# Substitutions in a minibinder against outer dynein arm docking complex subunit 4

The target was outer dynein arm docking complex subunit 4, possibly a single domain of it.

Target sequence: MSDPEGETLRSTFPSYMAEGERLYLCGEFSKAAQSFSNALYLQDGDKNCLVARSKCFLKMGDLERSLKDAEASLQSDPAFCKVIA

Starting binder: SEEEEEEEEPSTPEGRRAARRRFRYVMIVVLLELNVEAEEEGIEPLTAEQMEAIANARTFREFKRILKRIYPGVSEEELREMWREAKEAVRRQ

Backbone model:
Amino acid sequence: MSDPEGETLRSTFPSYMAEGERLYLCGEFSKAAQSFSNALYLQDGDKNCLVARSKCFLKMGDLERSLKDAEASLQSDPAFCKVIA
Amino acid sequence: SEEEEEEEEPSTPEGRRAARRRFRYVMIVVLLELNVEAEEEGIEPLTAEQMEAIANARTFREFKRILKRIYPGVSEEELREMWREAKEAVRRQ
């Protein structure tokens, strides 16, 4: 049984993803990462969102957070455990 | 002129190993985005073995050779952009 919150379109997972992608293309990497974080709060562990935020942190020079998000995006795929090591 | 090799390496062996490790990690992030795009387009994504081989490439020529074998239709412009992104991210540290 799902429990939809009845949220507005502005506060949905797809809207945060789209906003983050727009901000990324504008070069606003910190704001883009924040938007992707909002998306992850709504849909924890989303692989595409984690990869997108990883790219933001990469552009910001934050390799530790970038790799943490990249690793999290691959946790459901044991074939990739060796790649991350 | 299709290949560009730059030897902007640290002067110590420890520094060179660290720079290579950082480049490998950055390339893994770049390749993960490529796999997201491939899955969205219904294209076979890179396997873990392929991703490891690509991330360990030491020159753009080796990088291009591996990726062109896997995705023959990929443009050199896209490959150059991916490689440049990884090199720039390491330099900004």

All structures and binding outcomes here were predicted by computation, and none was measured.

## Step 1: Glu52→Ala

Glu52, in binder helix 3, grazed target Lys82 and Val83. In the variant, predicted recognition of the target was poorer than in the parent, the best design so far. Ala52 packed on target Val83, and binder Tyr25 gained a hydrogen bond to the backbone of target Ile84, so the contacts did not explain the decline.

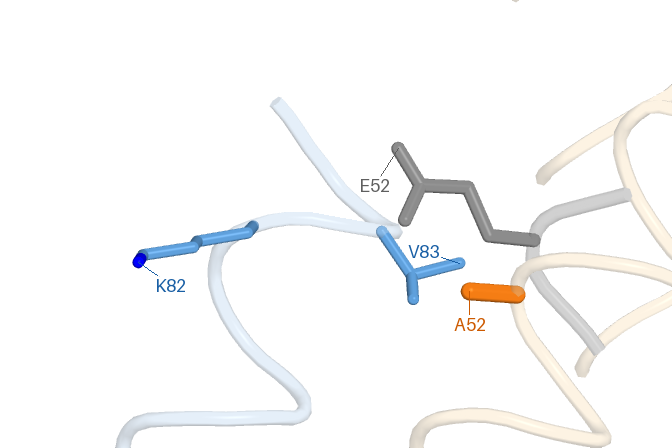
Glu52→Ala beside target Lys82 and Val83, with the old side chain gray, the new one orange and target residues blue. In every panel, a dashed line is a polar contact in that particular model; the text goes by what most predictions agree on, which may be fewer bonds.

## Step 2: Arg22→Lys/Leu32→Phe

In binder helix 2, Arg22 brushed target Leu63, while Leu32 packed on target Val51, Ala70 and Leu74. The variant's predicted binding underperformed the parent's. Lys22 remained peripheral, Phe32 lay against target Leu74 and Phe80, and the binder shifted, loosening the hold of its Val29 and Val36. The ring may have been too bulky for the leucine's site.

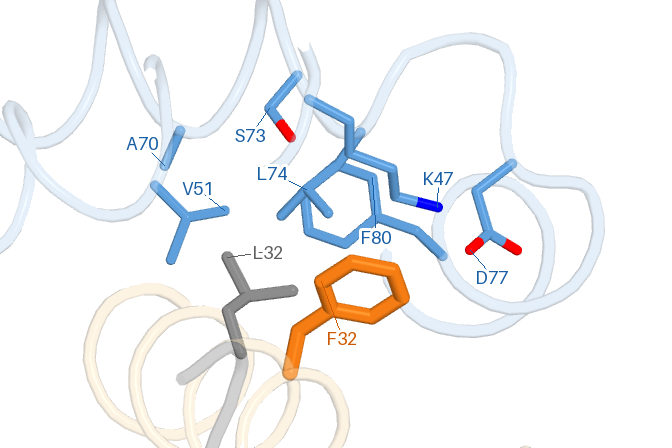
Leu32→Phe among target Val51, Ala70, Leu74 and Phe80.

## Step 3: Glu33→Ala/Val36→Ala

Further along binder helix 2, Glu33 formed a salt bridge with target Lys55, and Val36 packed on target Asn48 and Val51. In the computational screen, this pair was predicted to weaken binding. Ala33 still touched the lysine, but its salt bridges to binder positions 33 and 85 were gone, and Ala36 hardly reached the target. Lost charge pairing, lost packing or both could have been responsible.

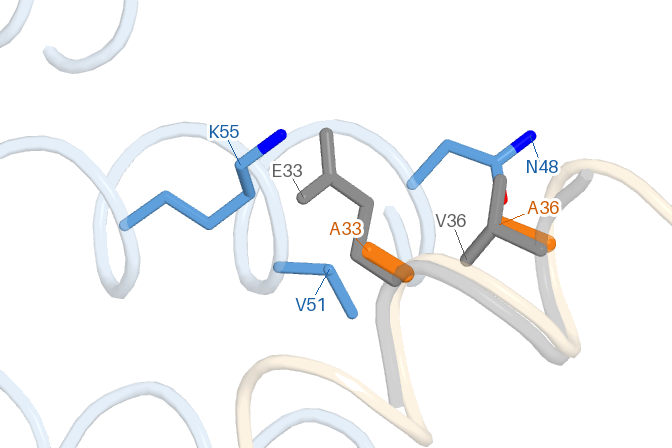
Glu33→Ala/Val36→Ala with target Asn48, Val51 and Lys55.

## Step 4: Tyr25→Ile/Val29→Met

Tyr25 of binder helix 2 rested on target Leu67, and Val29, a turn away, on target Ser54, Lys55 and Leu58. Introduced together, the substitutions severely compromised predicted affinity. Ile25 spread across target Leu58, Leu63, Ser66 and Leu67, but Met29 left Leu58, and binder Ile28, Leu32 and Glu33 lost contacts as the pose moved. The longer methionine may have displaced the helix.

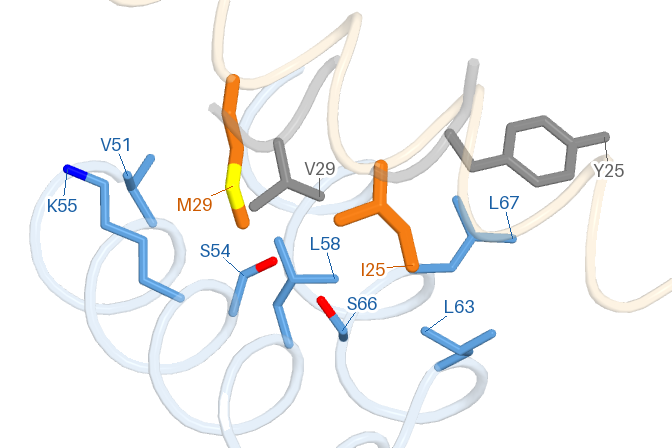
Tyr25→Ile/Val29→Met near target Ser54, Lys55, Leu58 and Leu67.

## Step 5: Glu6→Asp/Tyr25→Gln

Glu6, in binder helix 1, had no lasting target contact, whereas Tyr25 lay on target Leu67. The computed effect of the pair was much stronger binding, and the variant became the parent. Asp6 stayed clear of the target, and Gln25 kept the Leu67 contact. A slimmer, polar side chain may have fitted better, but the contacts showed no clear cause, and neither substitution was tested alone.

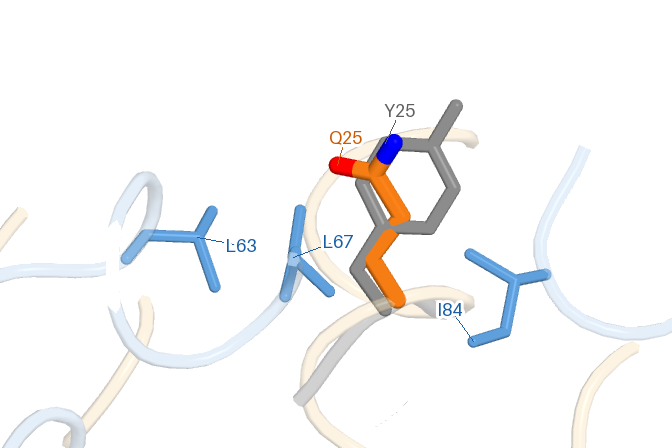
Tyr25→Gln with target Leu63, Leu67 and Ile84.

## Step 6: Ala48→Leu/Met51→Leu

In binder helix 3, Ala48 packed on target Ala79 and Phe80, and Met51 on the same phenylalanine. Predicted recognition by the variant was about equal to that of the parent, which was retained. Leu48 contacted target Asp77 and Phe80, while Leu51 had no steady contact. A gain at one position may have offset a loss at the other.

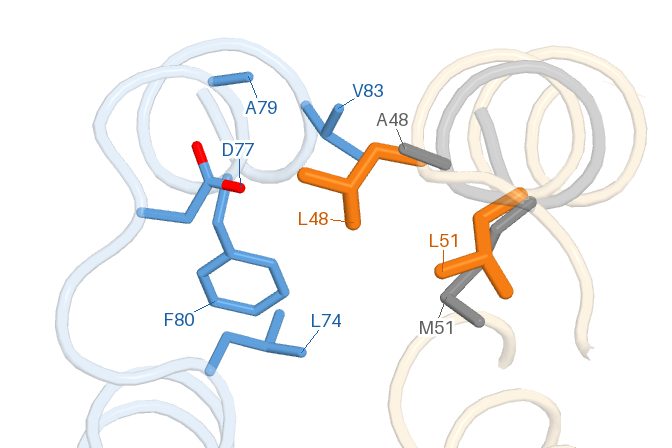
Ala48→Leu/Met51→Leu around target Asp77, Ala79 and Phe80.

## Step 7: Glu33→Tyr/Gln93→Leu

Binder Glu33 paired with target Lys55. Gln93, the binder's last residue, packed on target Gly61 and Leu63 and hydrogen-bonded to the latter's backbone. The variant's modelled binding fell far short of the parent's. The binder adopted a different pose, with Tyr33 on target Leu58 and Leu93 on target Leu63 and Glu64. Losing the salt bridge and hydrogen bond probably removed anchors that had set its orientation.

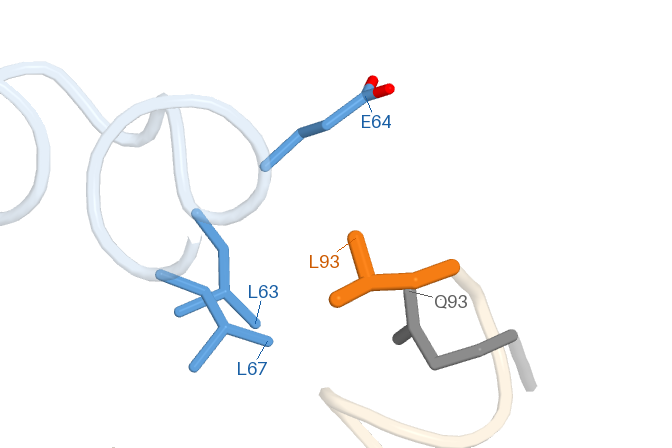
Gln93→Leu near target Leu63, Glu64 and Leu67, with the old binder laid onto the new pose.

## Step 8: Ile28→Thr/Glu33→Asn

Ile28 of binder helix 2 packed on target Val83, and Glu33 paired with target Lys55. The screen predicted weaker binding for this variant. Thr28 touched target Val83 and Ile84, and Asn33 touched target Val51 and Lys55, while binder Val29 slipped off the lysine. Neutral asparagine could not form the salt bridge, and polar threonine may have suited its hydrophobic neighbors less well.

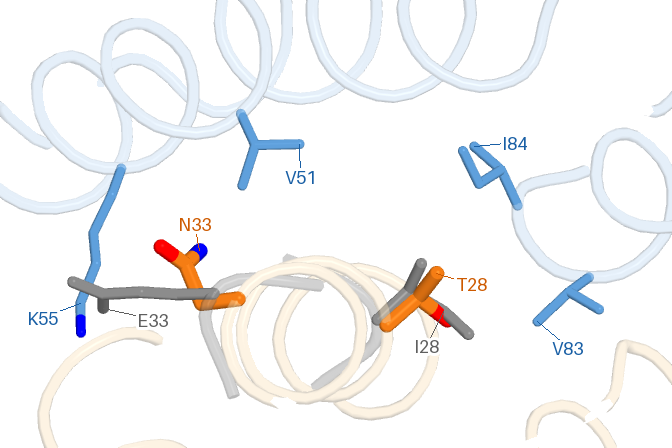
Ile28→Thr/Glu33→Asn with target Val51, Lys55, Val83 and Ile84.

## Step 9: Glu33→Met/Arg92→Tyr

Besides the Glu33 salt bridge to target Lys55, this step altered Arg92 of binder helix 5, which skimmed target Gly61. With both substitutions, computed affinity was badly compromised. The binder could not be placed reliably, so no new contacts could be read. Losing the acid may have contributed, since every variant lacking it had ranked below its parent, though always with a second substitution.

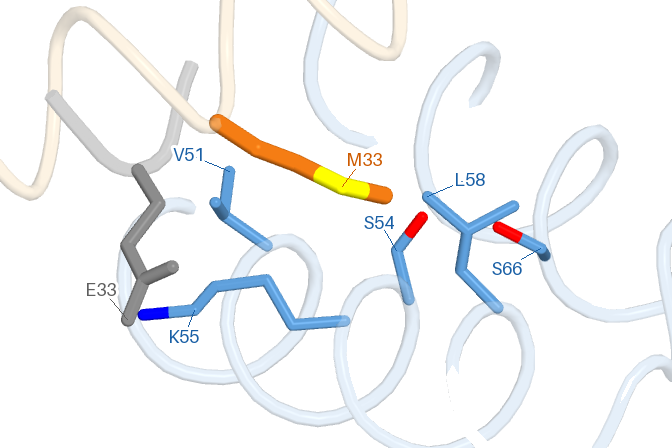
Glu33→Met with target Val51, Ser54, Lys55 and Leu58.

## Step 10: Leu46→Lys/Arg92→Glu

Leu46, in a binder loop, lightly touched target Phe80, as binder Arg92 did target Gly61. The predicted result was greatly weakened binding. Again no dependable pose emerged, and such marginal contacts did not explain the loss. The new charges might have disturbed the binder's own structure.

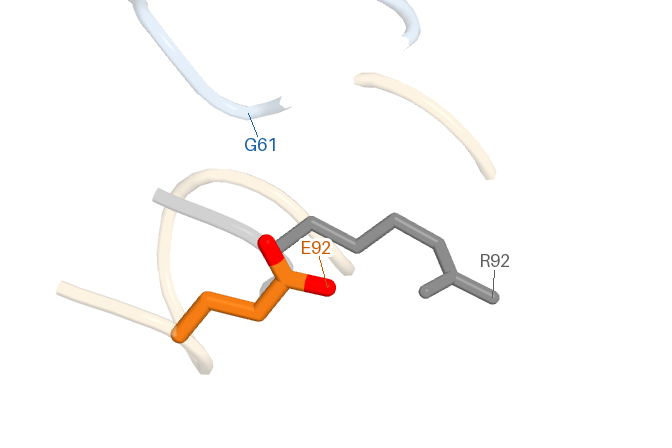
Arg92→Glu beside target Gly61.

## Step 11: Ala48→Ile

Binder Ala48 offered only a methyl group to target Ala79 and Phe80. In the isoleucine variant, predicted recognition improved, making it the new parent. Ile48 kept both contacts and reached target Leu74 and Asp77. Binder Met51 left target Phe80, but binder Arg21 and Gln25 gained hydrogen bonds to the backbone of target Ala85 and Ile84, respectively. The larger hydrophobic side chain probably covered this patch more fully; leucine had been tried only alongside a change at position 51.

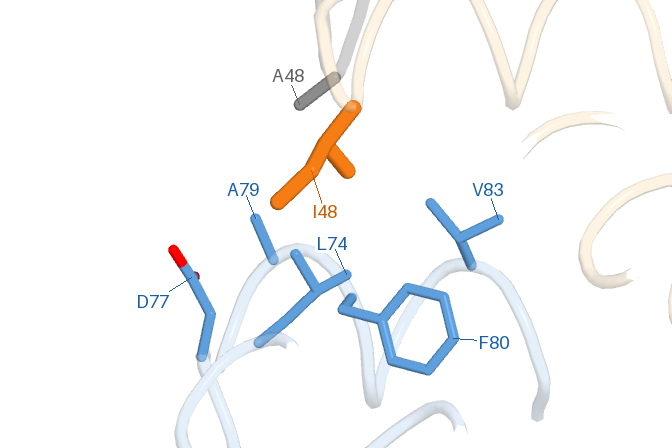
Ala48→Ile against target Leu74, Asp77, Ala79 and Phe80.

## Step 12: Arg22→Ala/Val30→Ile

In binder helix 2, Arg22 now packed on target Leu63, and Val30 grazed target Leu58. The variant's predicted binding outperformed the parent's, and both substitutions were carried forward. Ala22 and Ile30 made only glancing contact. Binder Met51 returned to target Phe80, while binder Arg21 released target Ala85. These contacts left the gain unexplained, although alanine's preference for helices may have helped.

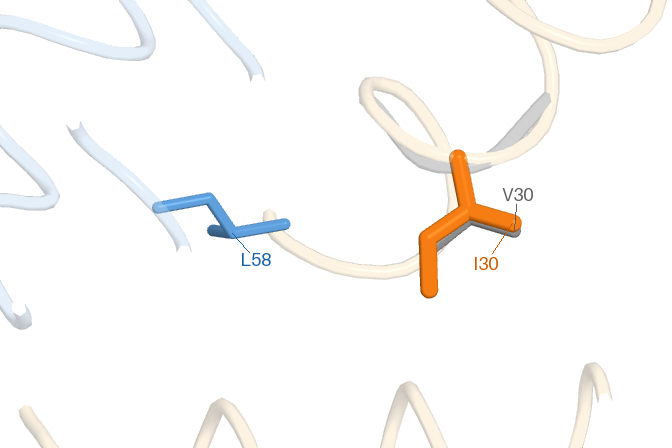
Val30→Ile beside target Leu58.

## Step 13: Leu32→Ile/Arg92→Tyr

Binder Leu32 sat among target Val51, Ala70, Leu74 and Phe80, while binder Arg92 brushed target Lys59 and Gly61. The pair was predicted to weaken binding sharply. Ile32 retained only Ala70 and Leu74, Tyr92 made no steady contact, and binder Arg24, Ile28 and Val29 lost interactions. Branching nearer the backbone may have kept isoleucine from filling the site, though Tyr92 could share the blame.

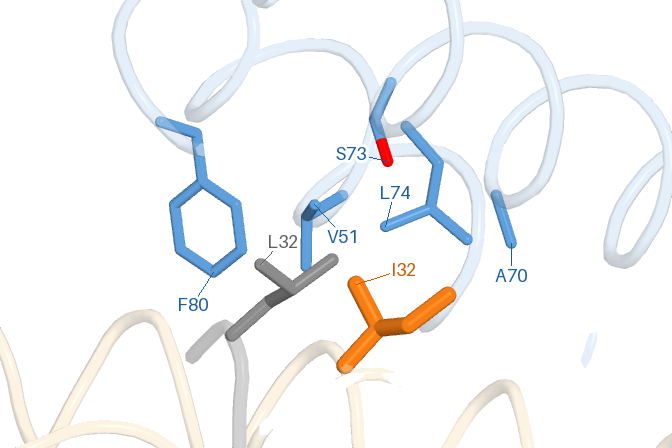
Leu32→Ile among target Val51, Ala70, Leu74 and Phe80.

## Step 14: Val36→Phe/Glu39→Gln

Binder Val36 packed on target Asn48 and Val51, and Glu39, a turn further along helix 2, formed a salt bridge with target Lys47. Introducing the pair lowered predicted affinity. Phe36 kept only Asn48, Gln39 had no stable partner, and binder Val29 and Met51 lost packing. An oversized ring and a missing charge were both plausible causes.

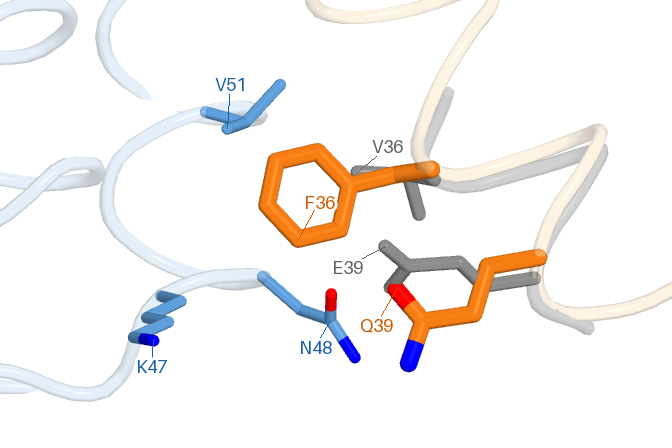
Val36→Phe/Glu39→Gln with target Lys47, Asn48 and Val51.

## Step 15: Ile28→Arg/Glu39→Pro

Binder Ile28 nestled against target Phe80, Val83 and Ile84, and binder Glu39 paired with target Lys47. In the model, these substitutions left binding far weaker. The pose shifted, Pro39 had no steady contact, and binder Arg24 and Gln25 lost their hydrogen bonds to the target backbone. New salt bridges, from Arg28 to target Glu71 and from binder Glu37 to target Lys55, apparently could not compensate. Proline may also have distorted the helix.

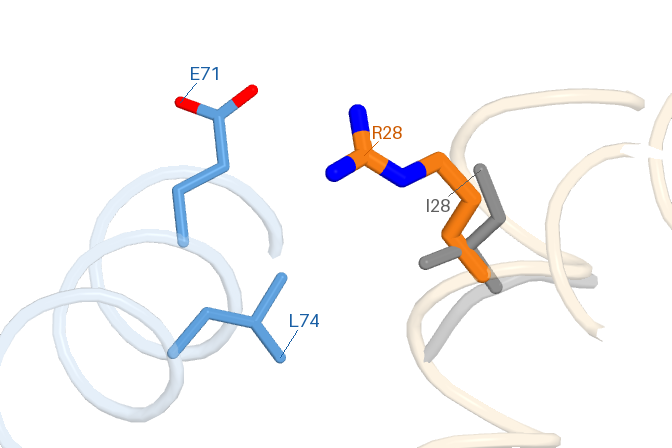
Ile28→Arg near target Glu71 and Leu74, with the old binder laid onto the new pose.

## Step 16: Val29→Trp

Binder Val29 fitted against target Ser54, Lys55 and Leu58. With tryptophan there, predicted recognition was far poorer than in the parent. No trustworthy pose was found. As this substitution stood alone, it pointed to a site too tight for a large side chain, consistent with the earlier methionine variant.

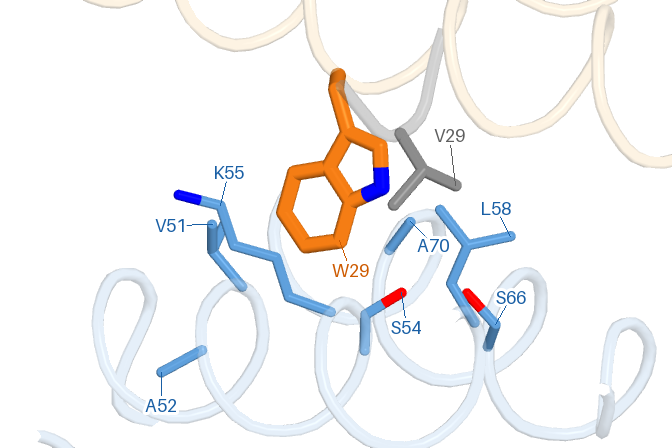
Val29→Trp with target Val51, Ser54, Lys55 and Leu58.

## Step 17: Arg24→Glu/Leu32→Val

Arg24, in binder helix 2, hydrogen-bonded to the backbone of target Val83 and Ala85, while binder Leu32 filled its hydrophobic site. The variant's computed binding lagged far behind the parent's. Glu24 had no steady contact, and Val32 lost target Val51 and Phe80. Glutamate could not donate hydrogen bonds to backbone carbonyls, and valine was probably too short; new contacts by binder Val29 and Arg92 did not make up the difference.

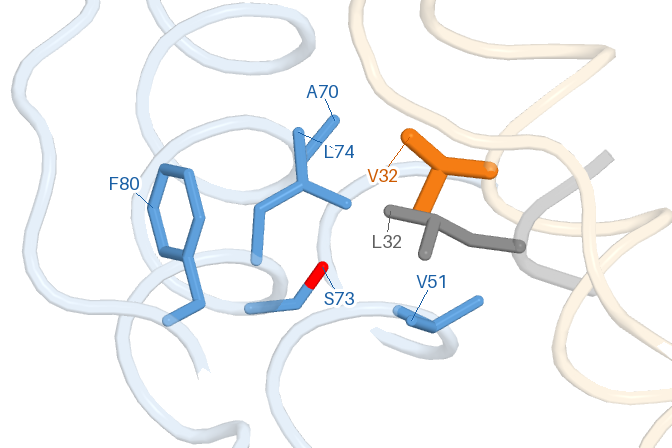
Leu32→Val among target Val51, Ala70, Leu74 and Phe80.

## Step 18: Arg24→Tyr

Here binder Arg24, with its hydrogen bonds to target Val83 and Ala85, was replaced alone. The screen predicted weakened binding. Tyr24 merely grazed target Val83, binder Gln25 lost its hydrogen bond to target Ile84, and binder Ile28 and Leu32 came off target Phe80. Arginine thus seemed to hold the target's C-terminal segment in place for its neighbors.

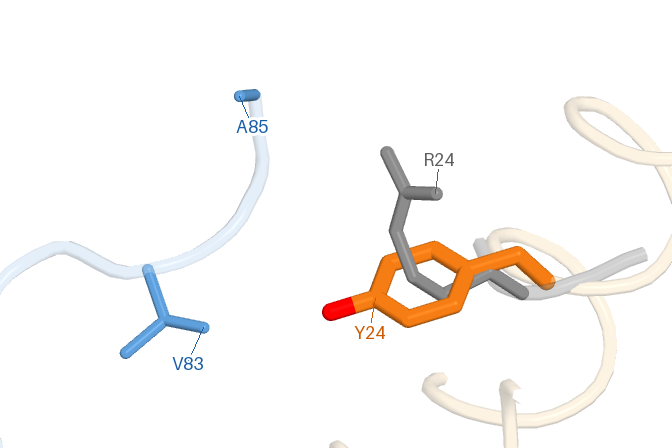
Arg24→Tyr with target Val83 and Ala85.

## Step 19: Val26→Ala

Val26 of binder helix 2 packed on target Leu58 and Leu63. Alanine roughly conserved the predicted affinity, and the parent was retained. Ala26 hardly reached either leucine, but binder Ile30 now packed on target Leu58, perhaps compensating. Binder Gln93 moved its hydrogen bond from the backbone of target Leu63 to that of Gly61.

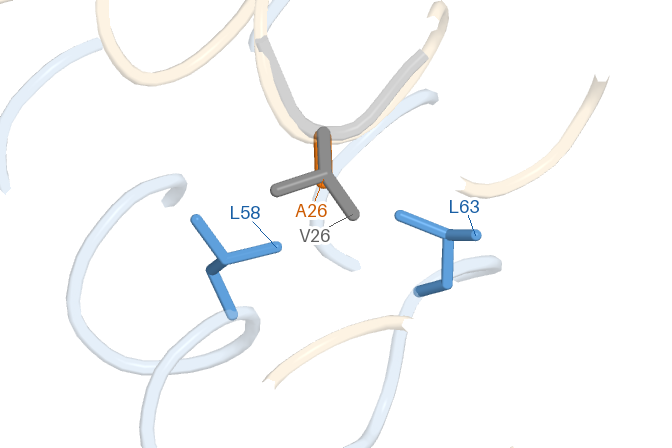
Val26→Ala beside target Leu58 and Leu63.

## The final design and what the target favored

The best design came from step 12 and carried Glu6→Asp/Arg22→Ala/Tyr25→Gln/Val30→Ile/Ala48→Ile. It was predicted to bind far better than the starting binder, with a confidently modelled interface.

Final binder: SEEEEDEEEPSTPEGRRAARRAFRQVMIVILLELNVEAEEEGIEPLTIEQMEAIANARTFREFKRILKRIYPGVSEEELREMWREAKEAVRRQ

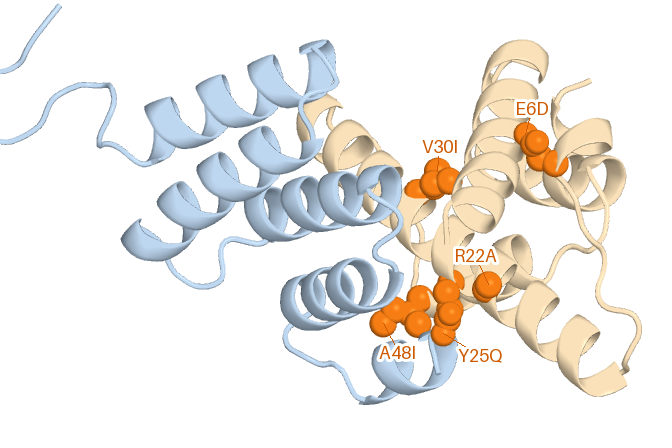
The whole final complex, with the target pale blue, the binder pale orange and side chains that differ from the start as orange spheres.

The predictions favored closely sized aliphatic side chains along binder helix 2: Ile28 against target Phe80, Val83 and Ile84; small Val29 against target Ser54, Lys55 and Leu58; Leu32 among target Val51, Ala70, Leu74 and Phe80; and Val36 against target Asn48 and Val51. In binder helix 3, isoleucine was preferred to alanine at position 48, over target Ala79 and Phe80. Binder position 26 tolerated trimming.

Around this core, the predictions favored hydrogen-bond donors, binder Arg24 and Gln25, facing the target's C-terminal backbone. They also favored acids facing the target's lysines: binder Glu33 at Lys55, Glu39 at Lys47, and the never-varied Glu85 at Lys55 and Lys59.

Single substitutions argued against great bulk at binder position 29 and against giving up Arg24 or Glu52. Paired substitutions, less decisively, argued against reshaping Leu32 or Val36, making position 28 polar or charged, removing the acids at 33 and 39, or replacing Arg92 or Gln93.